The surface that the binder came to cover on L1c, a protein from Saccharomycetales, was made mostly of loops, with a little helix and strand. It mixed aromatic and aliphatic side chains with polar and acidic ones.

Target sequence: MAPNTSRKQKITKTFTVDVSSPVENGVFDPAAYAKYLIDHIKVEGAVGNLGNAVTVQENGSVVTVVSTTKFSGKYLKYLTKKYLKKNQLRDWIRFVSTKTNEYKLSFYQVTPEDEEEDEE

The starting design was a helical minibinder of 89 residues that could not be placed reliably on the target.

Starting sequence: SRERAREVIRRIKEILARGEEVTLDEARELVRLIRELAAMREFRRFRRHYRRLARRLEGLVAEGRDGSHPLTRASFVMLQLVVDVAEAQ

This is the structural model for those sequences.
């Protein structure tokens, strides 16, 4: 049952998601988001199987995921987008990388659009 | 007209300042005001932003979600952002 592979150094990765902007605006609950991650992260193909491999904590307005297994920022982005859609926030809030393994939730930026084609 | 645009924007800001206390009637007024801005020539470059906001806020109002509802407040945040950027132009 325990697969044994070539010895490679176990790597601990830490991912952070700063959710302060939507929290300050009263539209986001970090504890609910953290619980969603806990409930939906798959380890060895199964949800609810975090054990020692993945921990999720929220501290104020920052949610932290610490992992010693395969876990990527792309996977975190995927789960976060699903959470935002489930809570009807996807149209308002973006998941943005600020640097390696550090992210934030922010409202969409507004830019003027270039179109002046009037329909006939 | 520019005079009407200022009046509309002033009223929008008055309503938004009430935040959680914004009533359904006031939110319906916001929908109408946003659509009025969307129809003005001076805001054509923001027309799709305003139309999208109006449609979403209208849906929330139809569900009875006044200013105390988180999604309605998210709409208010976005509306304020669009108005601020448009005024800076």

All structures and outcomes here were predicted by computer, and none was measured. Each step mutated the best design so far, called the working design, and was compared with it.

## Step 1: Arg44→Glu/Arg73→His

The double mutation Arg44→Glu/Arg73→His ranked lower than the start. It removed arginines from a binder loop and from helix 4, but with neither design reliably docked, no contact could explain the drop.

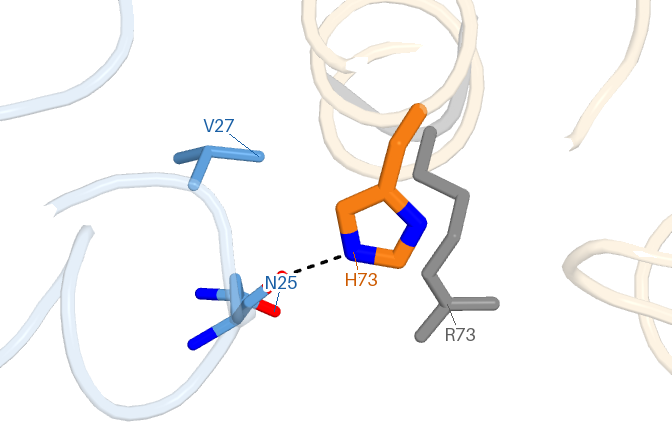
Arg73→His near target Asn25 and Val27, with the old side chain gray, the new one orange and target residues blue. These views use one predicted model apiece and draw its polar contacts as dashes; only those that persist from model to model count as bonds in the text.

## Step 2: Arg73→Ala

On its own, Arg73→Ala was predicted to be damaging. This suggested that the long, charged side chain contributed something a methyl group could not, although the binding position remained uncertain.

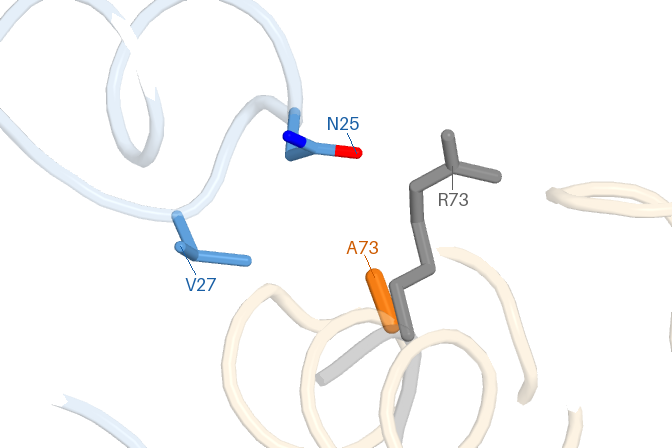
Arg73→Ala with target Asn25 and Val27.

## Step 3: Arg48→Lys

Arg48→Lys, in helix 3, left the ranking about the same. The swap conserved the positive charge and did not settle the docking. Mutations that were merely tolerated were not carried forward.

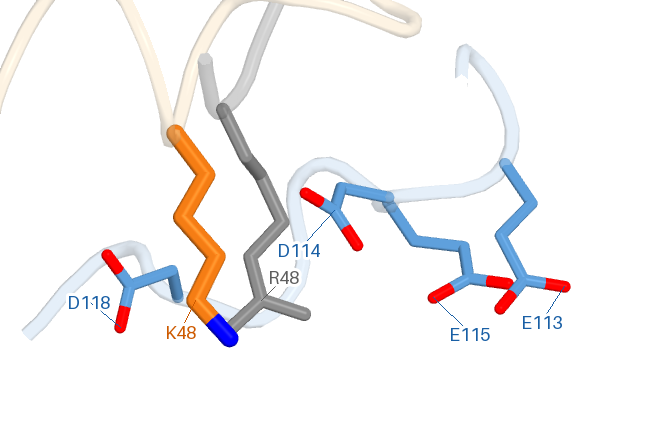
Arg48→Lys with target Glu113, Asp114, Glu115 and Asp118.

## Step 4: Leu81→Phe

In helix 4, Leu81→Phe was predicted to be tolerated. An aromatic ring replaced a smaller hydrophobic group, still without a trustworthy interface to interpret.

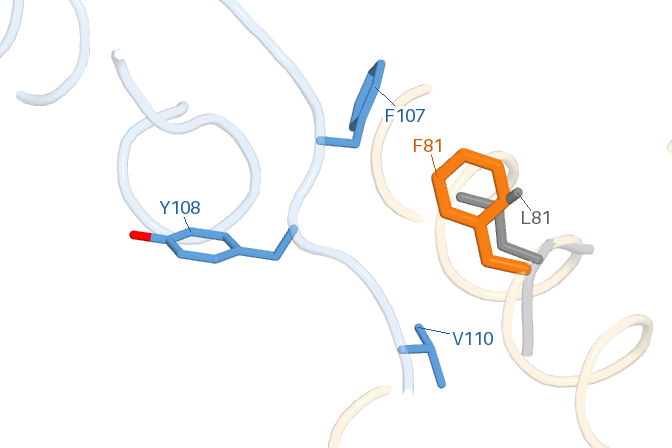
Leu81→Phe with target Phe107, Tyr108 and Val110.

## Step 5: Pro70→Lys

With Pro70→Lys, the binder was predicted to bind more weakly. No dependable contacts were available, but proline often suits the first turn of a helix, and its rigidity may have helped at the start of helix 4.

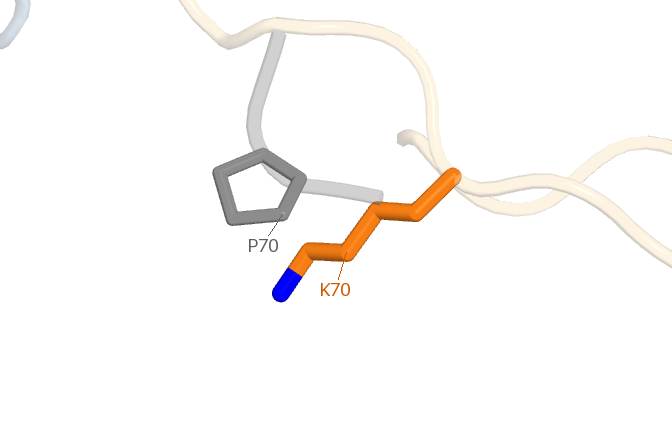
Pro70→Lys, with the old binder laid onto the new pose and no target residue near enough to draw.

## Step 6: Thr72→Val

Thr72→Val ranked higher and became the working design. The binder now took up a defined position, yet Val72 made no consistent contact with the target. Replacing a hydroxyl with a methyl group may have helped indirectly, by steadying helix 4 within the binder.

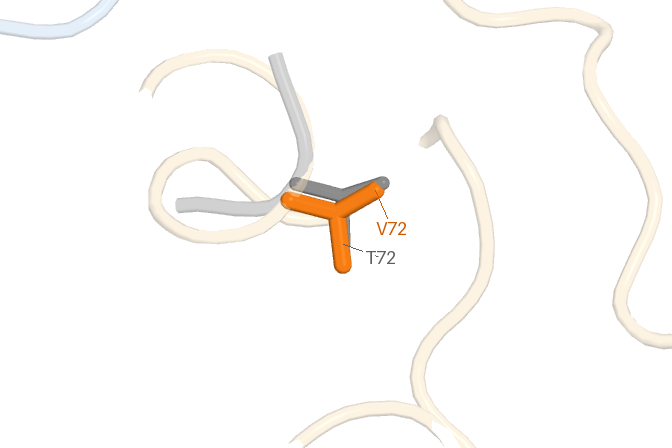
Thr72→Val, with no target residue close enough to show.

## Step 7: Val82→Asn

Val82→Asn ranked below the new working design. Val82, in helix 4, had rested against target Val110, and the variant no longer docked reliably. A polar amide was probably a poor partner for that hydrophobic side chain.

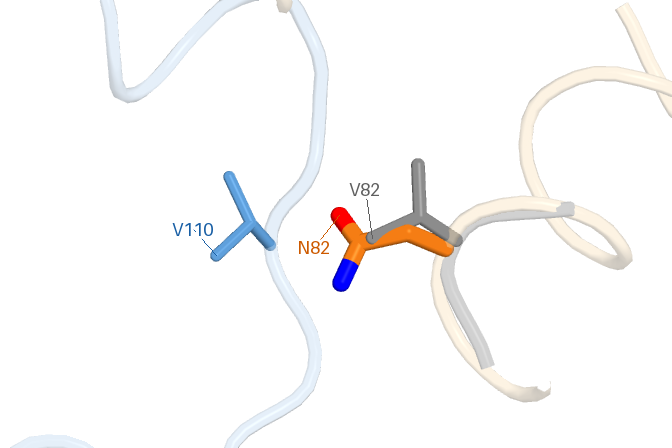
Val82→Asn with target Val110.

## Step 8: Ser75→Tyr

Ser75→Tyr was predicted to weaken binding. The small serine on helix 4 had only grazed target Trp92, and with tyrosine the binder's placement became uncertain. The ring may have been too bulky for the space.

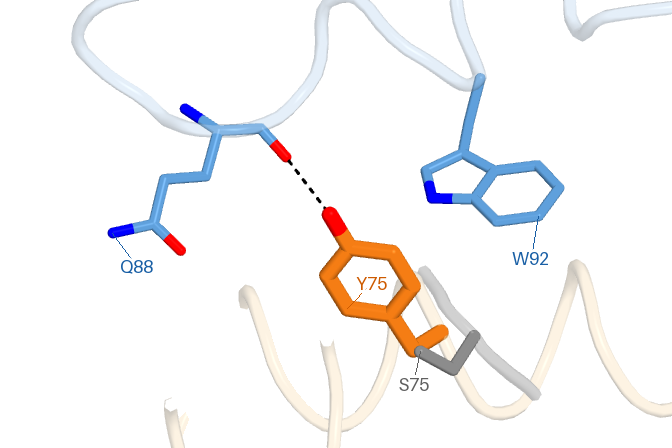
Ser75→Tyr with target Gln88 and Trp92.

## Step 9: Leu71→Ala/Arg73→Pro

The pair Leu71→Ala/Arg73→Pro ranked lower. Leu71 had nestled against target Gln88, Leu89 and Trp92, while Arg73 had hydrogen-bonded to the backbone of target Gly26. The variant lacked a dependable placement. Alanine offers less hydrophobic surface and proline can disrupt a helix, so either mutation could have been responsible.

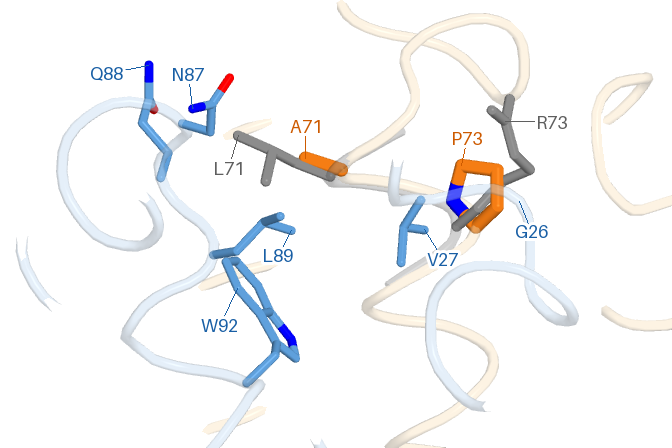
Leu71→Ala/Arg73→Pro laid onto the earlier design's pose, with target Gly26, Val27, Asn87, Gln88, Leu89 and Trp92.

## Step 10: Arg45→Lys

Arg45→Lys made little difference to the ranking. This binder loop residue kept its contact with target Pro112 and its backbone-to-backbone hydrogen bond with target Glu113. A further hydrogen bond to the Glu113 backbone disappeared and was apparently dispensable.

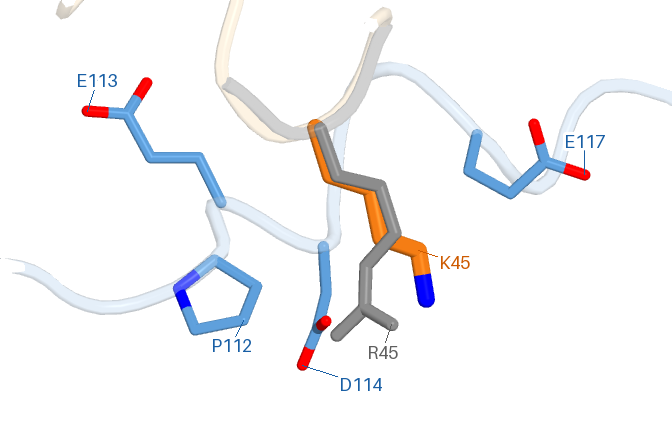
Arg45→Lys with target Pro112, Glu113, Asp114 and Glu117.

## Step 11: Ser75→Ile/Leu81→Lys

The Ser75→Ile/Leu81→Lys variant was predicted to bind far more tightly, and both mutations joined Val72 in the working design. Ile75 packed against target Trp92, which serine had only brushed. Lys81, like the leucine before it, skimmed target Phe107, Tyr108 and Val110. Elsewhere, binder Arg56 went from simply touching target Asp91 to forming a salt bridge with it.

Covering the tryptophan ring with a hydrophobic side chain was a plausible source of the gain, but the mutations arrived together and their shares could not be separated.

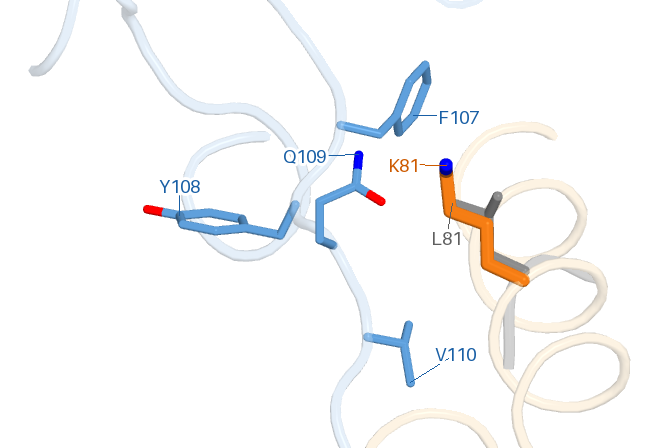
Leu81→Lys with target Phe107, Tyr108, Gln109 and Val110.

## Step 12: Pro70→Asp

Pro70→Asp ranked far lower. Proline had made glancing contact with target Gly26 and Val27, whereas aspartate lay against Val27, a potentially costly place for a charge. Since lysine had also ranked lower here, losing proline's shape and rigidity may have been the shared cause.

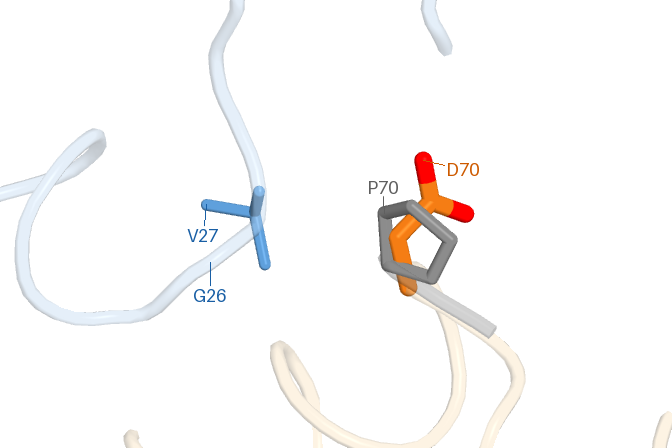
Pro70→Asp with target Gly26 and Val27.

## Step 13: Arg56→Lys

Arg56→Lys, in helix 3, was predicted to be advantageous and was carried forward. Both side chains formed a salt bridge with target Asp91 and leaned on target Trp92, so the contacts did not explain the gain. The slimmer lysine may simply have fitted more comfortably.

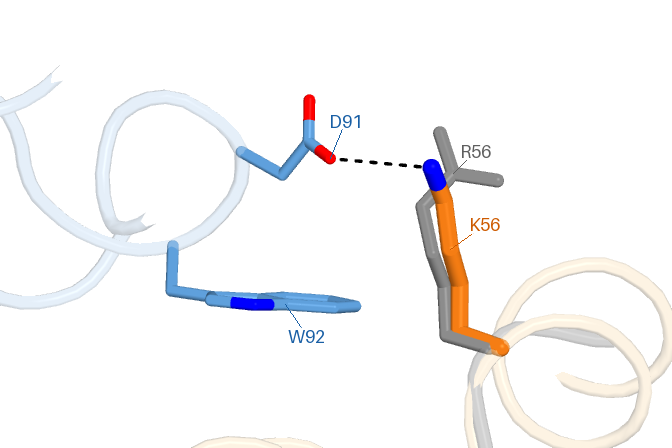
Arg56→Lys with target Asp91 and Trp92.

## Step 14: Ala74→Ile

Ala74→Ile was predicted to be severely damaging. Alanine, on helix 4, had sat against target Trp92, and isoleucine also reached target Val27, Ile93 and Phe107. Binder Arg47 gained a salt bridge with target Glu119, but binder Leu71 lost its contact with target Leu89. Despite touching more of the target, the larger side chain probably wedged the helix out of a close fit.

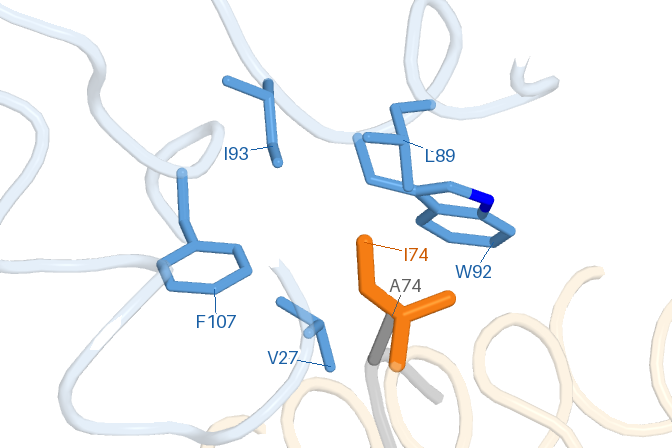
Ala74→Ile with target Val27, Leu89, Trp92, Ile93 and Phe107.

## Step 15: Arg18→Lys/Phe46→Leu

Arg18→Lys/Phe46→Leu ranked about level with the working design. Position 18, in helix 1, had no lasting target contact in either form. In the binder loop, Leu46 still met target Pro112 but lost phenylalanine's contact with Val110. Binder Lys81 settled against Val110, perhaps compensating, while binder His49 stopped packing against target Glu113.

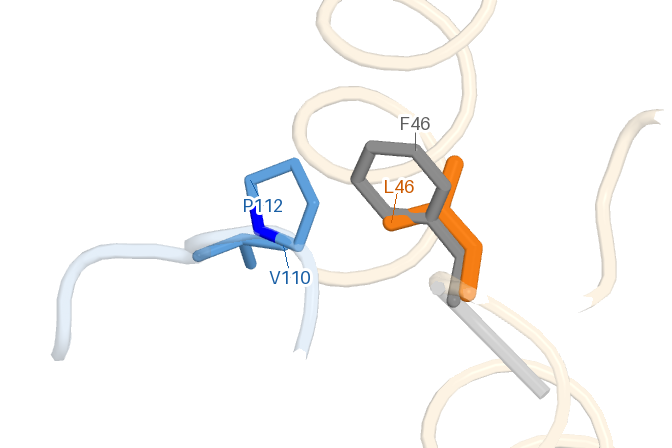
Phe46→Leu with target Val110 and Pro112.

## Step 16: Phe46→Leu/Gln89→Glu

Together, Phe46→Leu/Gln89→Glu were predicted to be tolerated. Leu46 again gave up target Val110, and binder His49 again lost its packing with target Glu113. The binder's terminal Glu89 rested on target Pro112, which glutamine had scarcely reached. Both pairings suggested that position 46 did not require an aromatic ring.

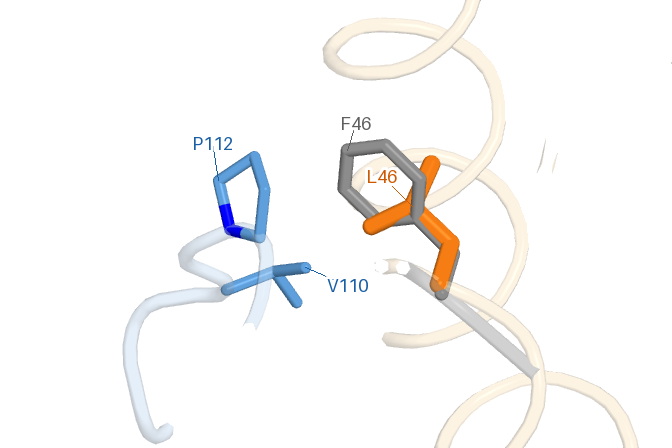
Phe46→Leu in this variant, with target Val110 and Pro112.

## Step 17: Arg44→Gln

The ranking hardly moved with Arg44→Gln. The binder loop lost its salt bridge with target Glu115, and glutamine found no stable partner. Exposed ion pairs compete with water, which may explain why this one mattered little.

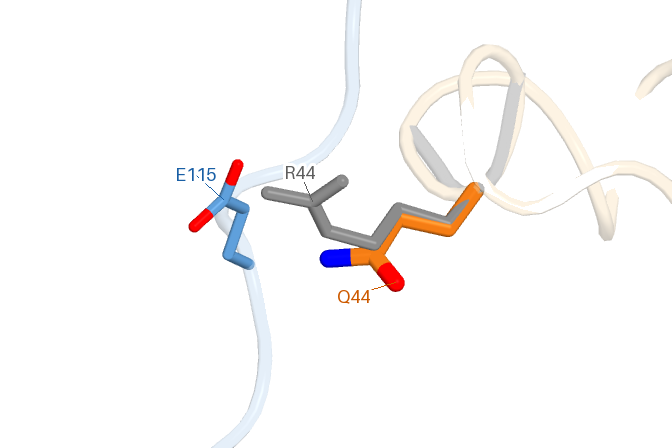
Arg44→Gln with target Glu115.

## Step 18: Ile75→Leu

After Ile75→Leu, the binder was predicted to bind far more weakly. Both isomers lay against target Trp92, so the contacts alone did not explain the loss. Isoleucine branches closer to the backbone, and with the tyrosine result this suggested that the site was sensitive to shape as well as hydrophobicity.

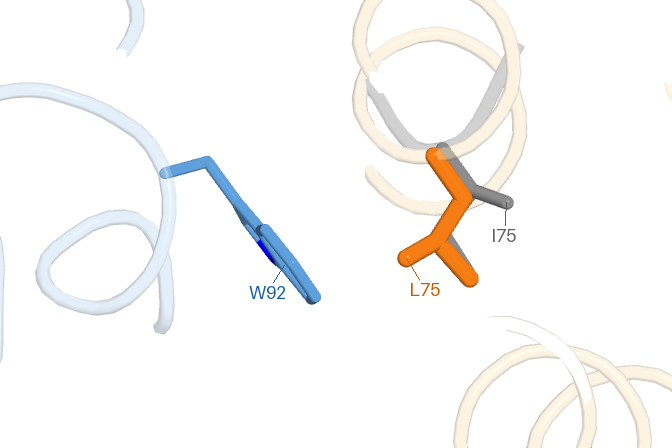
Ile75→Leu with target Trp92.

## Step 19: Val85→Met

Val85→Met was predicted to be neutral and was not kept. Valine, late in helix 4, had touched target Val110 and Pro112, while methionine retained only Pro112. This end of the interface seemed forgiving.

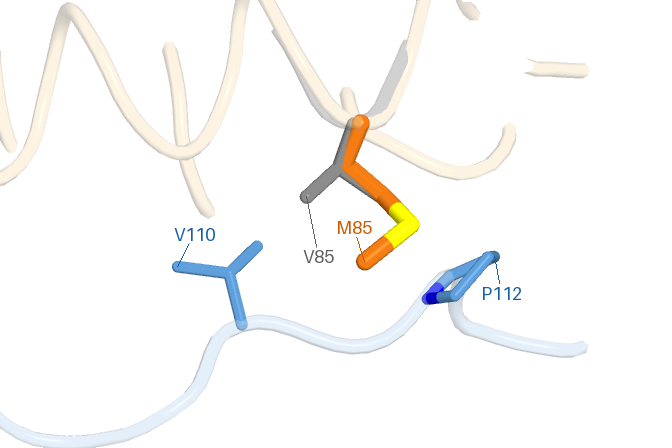
Val85→Met with target Val110 and Pro112.

## The resulting design

The best design emerged from step 13. It carried Arg56→Lys/Thr72→Val/Ser75→Ile/Leu81→Lys, ranked far higher than the start and had a confidently predicted interface.

Final sequence: SRERAREVIRRIKEILARGEEVTLDEARELVRLIRELAAMREFRRFRRHYRRLARKLEGLVAEGRDGSHPLVRAIFVMLQKVVDVAEAQ

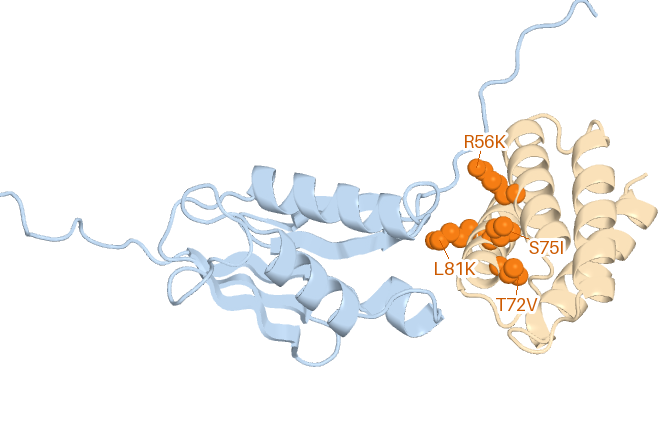
The whole final complex, with the target pale blue, the binder pale orange and side chains that differ from the start as orange spheres.

## What this target wanted from a binder

The predictions favored a closely fitted cover for target Trp92, supplied by binder Leu53, Lys56, Ala74, Ile75 and Met78. Position 74 did better small, position 75 strongly preferred isoleucine to leucine, and lysine outranked arginine at 56, where it joined binder Arg52 in pairing with target Asp91.

Hydrophobic binder residues flanked this center: Leu71 on target Gln88 and Leu89, Val77 and Met78 on target Phe107, and Val82 on target Val110. Binder Pro70, Val72 and Arg73 were also favored, possibly for indirect reasons. Toward the target's acidic tail, binder positions 44, 45, 46 and 85 tolerated substitutions without gaining from them.

The predictions argued against extra bulk at binder position 74, tyrosine or leucine at 75, a polar amide at 82, and a charge of either sign in place of Pro70.